# Mutating a minibinder against a truncated hemoglobin

The target is a group 1 truncated hemoglobin from Marinicauda, a compact member of the globin family. Its binding site is a mostly helical surface where charged side chains border a hydrophobic patch.

Target sequence: MTTIYDRYGGFAKLRKVISDFYERVLDDQRLSPFFEHIEMARLIDHQTKFIASITGGPASFTNSQLQRAHARLGITSGDFRAVVQLLEETFEDHGFESADIAQVMREVRQREGYIVSADVKSDA

Starting minibinder, 88 residues: SEELRRLIHAAEIFRWKVENRMANNDPLSKIPEKSLQGFRVHPSIIAEIRRILEEGARAGKSVQEIGEEALRLLDRVLAEARERLRRQ

A model of the two together, with the target as the first chain:
Amino acid sequence: MTTIYDRYGGFAKLRKVISDFYERVLDDQRLSPFFEHIEMARLIDHQTKFIASITGGPASFTNSQLQRAHARLGITSGDFRAVVQLLEETFEDHGFESADIAQVMREVRQREGYIVSADVKSDA
Amino acid sequence: SEELRRLIHAAEIFRWKVENRMANNDPLSKIPEKSLQGFRVHPSIIAEIRRILEEGARAGKSVQEIGEEALRLLDRVLAEARERLRRQ
Repeated sequence: MTTIYDRYGGFAKLRKVISDFYERVLDDQRLSPFFEHIEMARLIDHQTKFIASITGGPASFTNSQLQRAHARLGITSGDFRAVVQLLEETFEDHGFESADIAQVMREVRQREGYIVSADVKSDA
Repeated sequence: SEELRRLIHAAEIFRWKVENRMANNDPLSKIPEKSLQGFRVHPSIIAEIRRILEEGARAGKSVQEIGEEALRLLDRVLAEARERLRRQ
């Protein structure tokens, strides 16, 4: 049995999906302000590594890295839901099977607490 | 003003899309129409963008040639808008 990563063309395919995803994010008036002054090519590569790591690819990406990347953005649960919806639609448009999309989206949703700036997550 | 900040933001976004497509050698004519919504109160800017992208594609210009022309327009829009904002 191969991973989602392998079945869909690996890093290069995921990068195309993530690049398309961010084109959509930047057209969304709710979400685009978060990306002012961001070097998008680096962001896309970084986020592609994250998706590669949760789809069985060779990338390593920790929840601490995810939290540090989002810690100062002020992302709300509502913003996160909008992001998840756009990401899901992008995978669909790139021909991913619905079961594989559901698996990816479960992995993304499980990490909401590291992305949304909830005040209680810093109890250490 | 808020209008100038929205224009600057819209121009920065569209500029990145042009650069992204140039880097990937992807057709600029396939940038969705909704990507122009940030310019909706600036019809002359929309018209110039459309002229560059559509006429360039019809003339057989490369993605690089069309992209460079679009970047020159967007850099001019940004420079003018930032200067006007700075004076306020």

At the start, the binder's first helix lays I13 against target L26, and W16 against target E23, L26, M40 and I44. Polar residues from its first and second helices meet the target's acidic E23 and D27. All structures and changes in binding described here are computed, not measured. Each trial makes one mutation in the running best and is compared with it.

## 1. R21->I

Binder R21, in the first helix, forms a salt bridge with target E23. Replacing it with isoleucine is computed to be strongly unfavorable, and the starting design remains the running best. The mutant cannot be placed reliably on the target. A short hydrocarbon side chain cannot pair with a carboxylate, so the lost salt bridge is the likely cause.

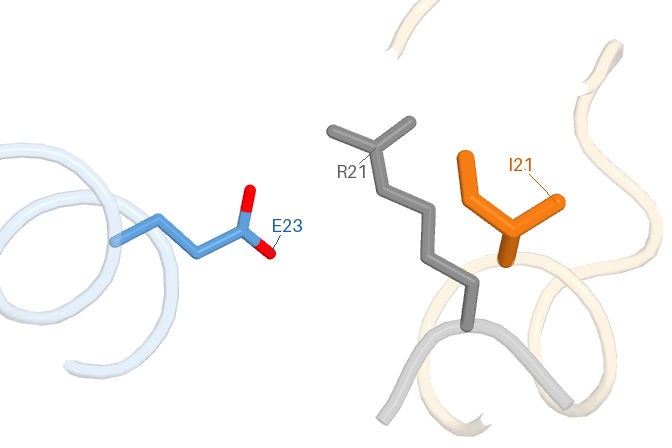
R21->I beside target E23, with the old side chain in gray, the new one in orange and the target residue in blue. The close-ups each come from a single predicted structure, whose polar contacts are dashed; some don't hold up in repeat predictions, and the text doesn't count them.

## 2. K34->F

In the binder's second helix, K34 rests against target D27. With phenylalanine here the modelled interaction gets weaker, so lysine stays. No dependable bound structure emerges, but an aromatic ring is plausibly a poorer neighbor for aspartate than a flexible, positive side chain.

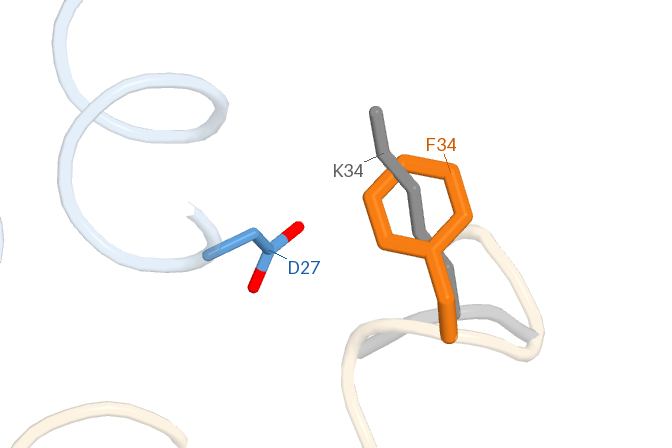
K34->F and target D27.

## 3. H9->R

Binder H9, early in the first helix, lies against E36 in a target loop. The predicted effect of arginine is large and positive, and H9->R enters the running best. R9 lies against the same glutamate, so the contacts alone do not explain the gain. Arginine holds a positive charge more reliably than histidine, which may suit this acidic neighbor.

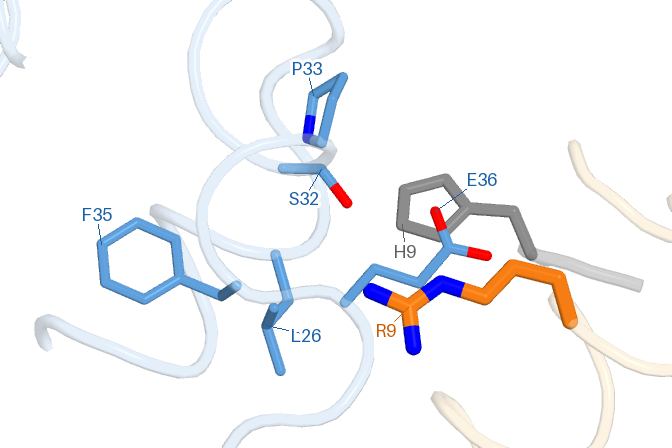
H9->R with target L26, S32, P33, F35 and E36.

## 4. N20->Q

Binder N20 makes a hydrogen bond to target E23, and glutamine offers the same amide on a chain one carbon longer. The modelled interaction gets much weaker, and the mutation is dropped.

Q20 only grazes target S19 and E23. Other contacts present in the running best also disappear: binder W16 leaves target Y22, and binder D26 loses a salt bridge to target K16. The extra length probably misplaces the amide and disturbs the surrounding fit.

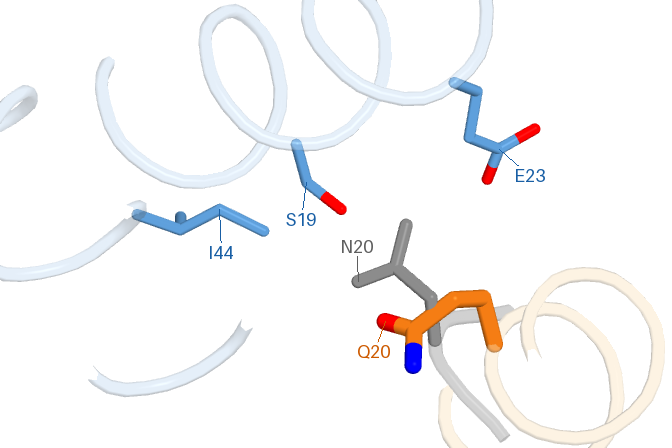
N20->Q among target S19, E23 and I44.

## 5. W16->Q

Binder W16 nestles among target Y22, E23, L26, M40 and I44. Glutamine in its place is computed to be highly unfavorable, so tryptophan is retained. The prediction finds no convincing way to dock the mutant. A smaller, polar side chain presumably cannot cover this largely hydrophobic patch as the broad indole ring does.

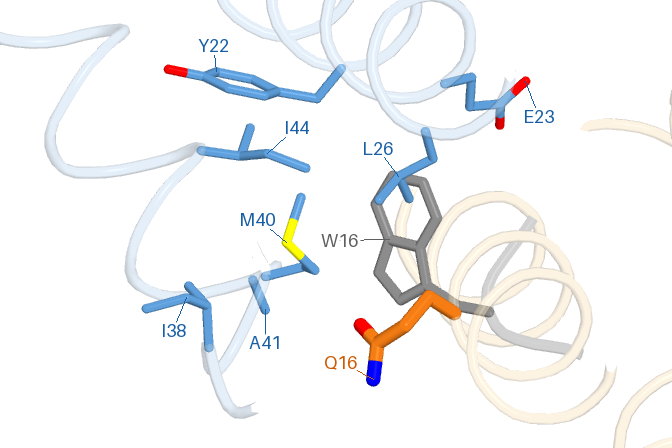
W16->Q facing target Y22, E23, L26, I38, M40, A41 and I44.

## 6. K34->R

This trial puts arginine in place of binder K34, which touches target D27. Predicted binding is essentially unchanged, and the running best keeps lysine. R34 maintains the contact and adds a salt bridge to D27, but it also approaches the positive target residue R24. The attraction and repulsion may roughly cancel.

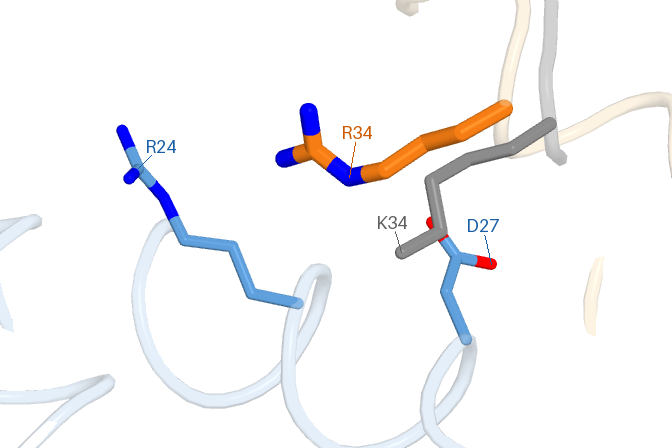
K34->R near target R24 and D27.

## 7. N24->Y

Binder N24, late in the first helix, uses its backbone to hydrogen-bond to target K16. With tyrosine the modelled interaction gets stronger, and N24->Y is carried forward alongside H9->R.

Y24 forms hydrogen bonds to target R15 and S19 and lies against K16 and S19. The gain probably comes from bringing the side chain into the interface, with a ring for packing and a hydroxyl for polar partners.

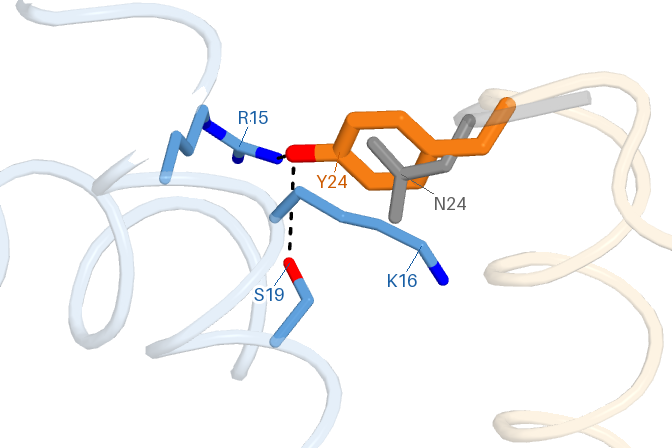
N24->Y with target R15, K16 and S19.

## 8. S35->I

S35, in the binder's second helix, is hydrogen-bonded to target D27. Isoleucine has a large negative predicted effect and is not kept. The bound arrangement is too uncertain to read contacts from. Isoleucine lacks serine's hydroxyl and adds branched bulk, so it may both deprive the aspartate of a partner and crowd it.

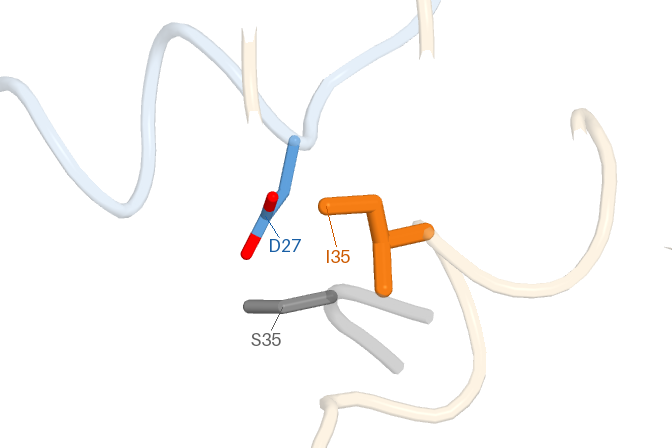
S35->I beside target D27.

## 9. Q37->F

Binder Q37, also in the second helix, makes a hydrogen bond to the backbone of target D27. The change to phenylalanine is computed to be about neutral, leaving the running best as it is. F37 gives up that bond and merely brushes target Q29. This suggests a peripheral position whose hydrogen bond contributes little.

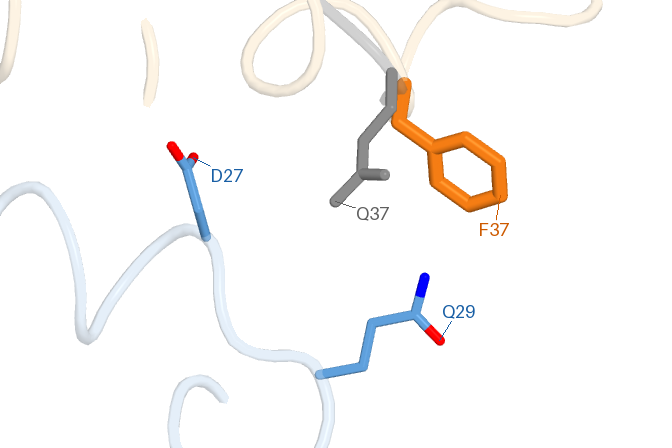
Q37->F with target D27 and Q29.

## 10. D26->I

From a binder loop, D26 forms a salt bridge with target K16. When it becomes isoleucine, the modelled interaction weakens sharply, so aspartate stays.

I26 finds no lasting contact with the target. Nearby, binder Y24 settles against target R15 but loses both its packing and its hydrogen bond with S19. The charge pair probably matters in itself, and it may also help position this end of the helix.

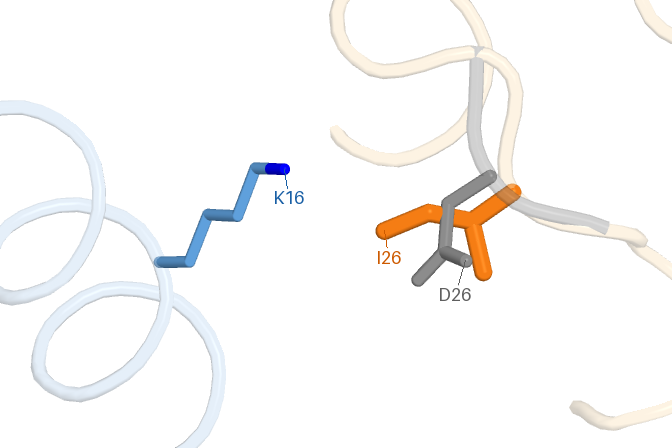
D26->I and target K16.

## 11. K17->V

Binder K17 lies along target E23, hydrogen-bonds to that residue's backbone and forms a salt bridge with target D27. The predicted effect of valine is strongly negative, and the running best is unchanged. No trustworthy complex is obtained. Valine is short and uncharged, so it likely cannot link these acidic residues as lysine does.

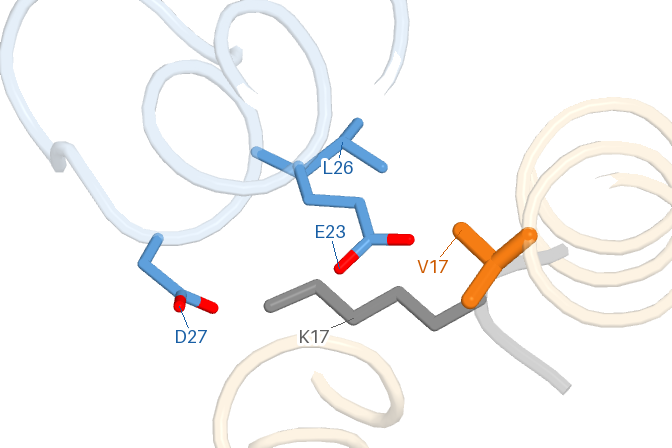
K17->V with target E23, L26 and D27.

## 12. A23->H

Binder A23, in the first helix, has no consistent contact with the target. Histidine here is computed to be favorable, and A23->H joins H9->R/N24->Y in the running best.

H23 makes only glancing contact with target R15, while binder Y24 loses its hydrogen bond to target S19. These changes do not account for the improvement, though they suggest that the bond to S19 is dispensable.

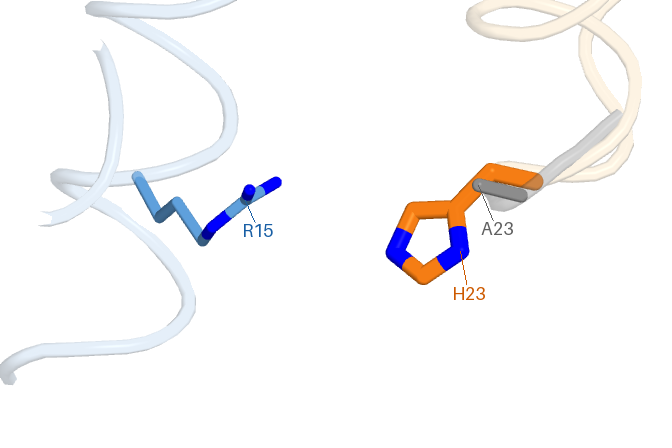
A23->H near target R15.

## 13. Y24->F

Binder Y24 now hydrogen-bonds to target R15 and rests against K16 and S19. Phenylalanine removes only its hydroxyl. The modelled interaction gets far weaker, so tyrosine remains. F24 still lies against K16 and S19, but the bond to R15 is gone. Since the packing survives, the hydroxyl appears to supply much of tyrosine's value here.

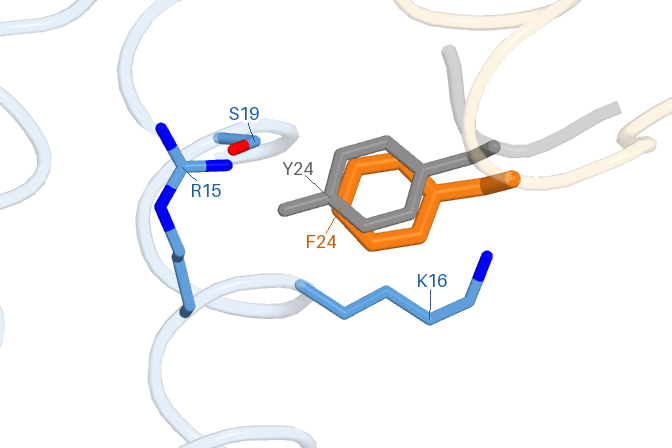
Y24->F with target R15, K16 and S19.

## 14. W16->E

Glutamate replaces binder W16, which still contacts target Y22, E23, L26, M40 and I44. The mutation is computed to be very unfavorable and is discarded. As with glutamine, no credible bound structure results. Loss of the large ring is the simplest explanation for both, and repulsion from target E23 may add to the cost for glutamate.

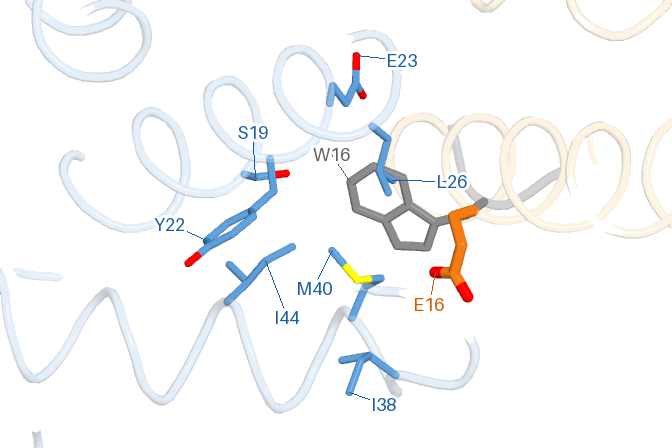
W16->E facing target S19, Y22, E23, L26, I38, M40 and I44.

## 15. R21->L

Binder R21, still in its salt bridge with target E23, is changed to leucine. The predicted effect is large and negative, so arginine is kept. The mutant's position on the target is unresolved. Leucine suits helices better than isoleucine does, yet both fare badly, which points to the missing charge pair more than to helix stability.

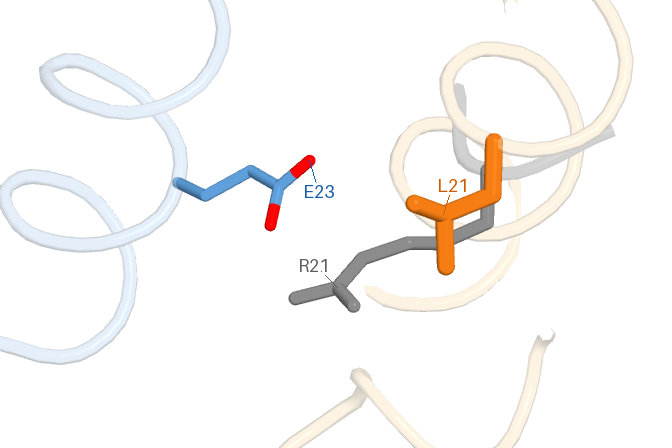
R21->L beside target E23.

## 16. Y24->Q

Glutamine takes the place of binder Y24, which hydrogen-bonds to target R15 and covers K16 and S19. The modelled interaction becomes much weaker, and the running best keeps tyrosine.

Q24 forms a hydrogen bond to target S19 but reproduces neither the packing nor the bond to R15. Binder K34 also loses contact with target D27. Taken with asparagine and phenylalanine, this suggests that the position needs a ring that holds a polar group within reach of R15.

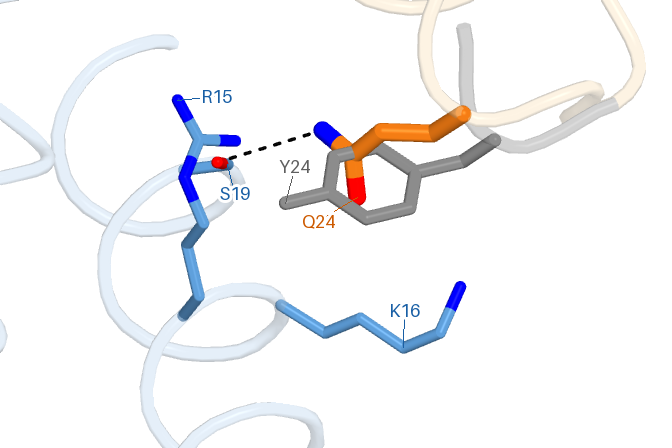
Y24->Q with target R15, K16 and S19.

## The final design and what the target wants

The best design overall carries H9->R/A23->H/N24->Y. Its modelled interaction is much stronger than that of the starting design, and its interface is predicted with confidence.

Final sequence: SEELRRLIRAAEIFRWKVENRMHYNDPLSKIPEKSLQGFRVHPSIIAEIRRILEEGARAGKSVQEIGEEALRLLDRVLAEARERLRRQ

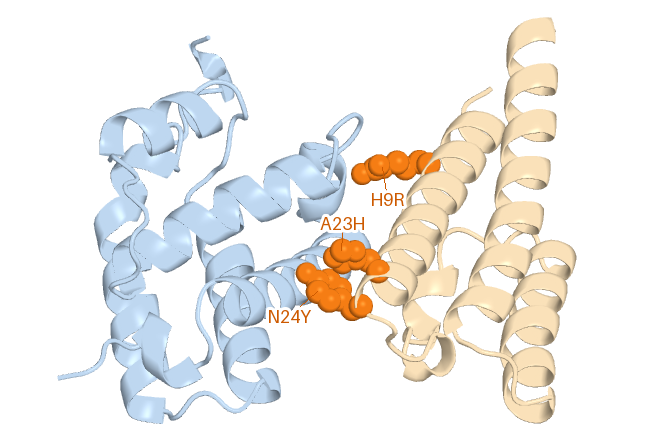
The whole final complex, with the target in pale blue, the binder in pale orange and the side chains of H9->R/A23->H/N24->Y as orange spheres.

The predictions favor a large aromatic side chain, tryptophan, at binder position 16, covering target Y22, L26, M40 and I44. Beside this patch, target E23 and D27 call for positive charges at binder K17 and R21 and short hydrogen-bonding side chains at N20 and S35. Binder position 34 accepts lysine or arginine, and position 37 tolerates phenylalanine.

At the target's basic R15 and K16, the predictions favor tyrosine at binder position 24 and aspartate at 26, with histidine at 23 helping for unclear reasons. At the other end of the site they favor arginine at binder position 9, which in the final complex touches target E36 and hydrogen-bonds to the backbone of target S32.

The changes to avoid, by these predictions, are hydrophobic replacements for the side chains that pair with target charges, and smaller polar residues in place of binder W16. Even conservative mutations deserve caution, since an extra carbon at binder position 20 or a missing hydroxyl at 24 is computed to be very costly.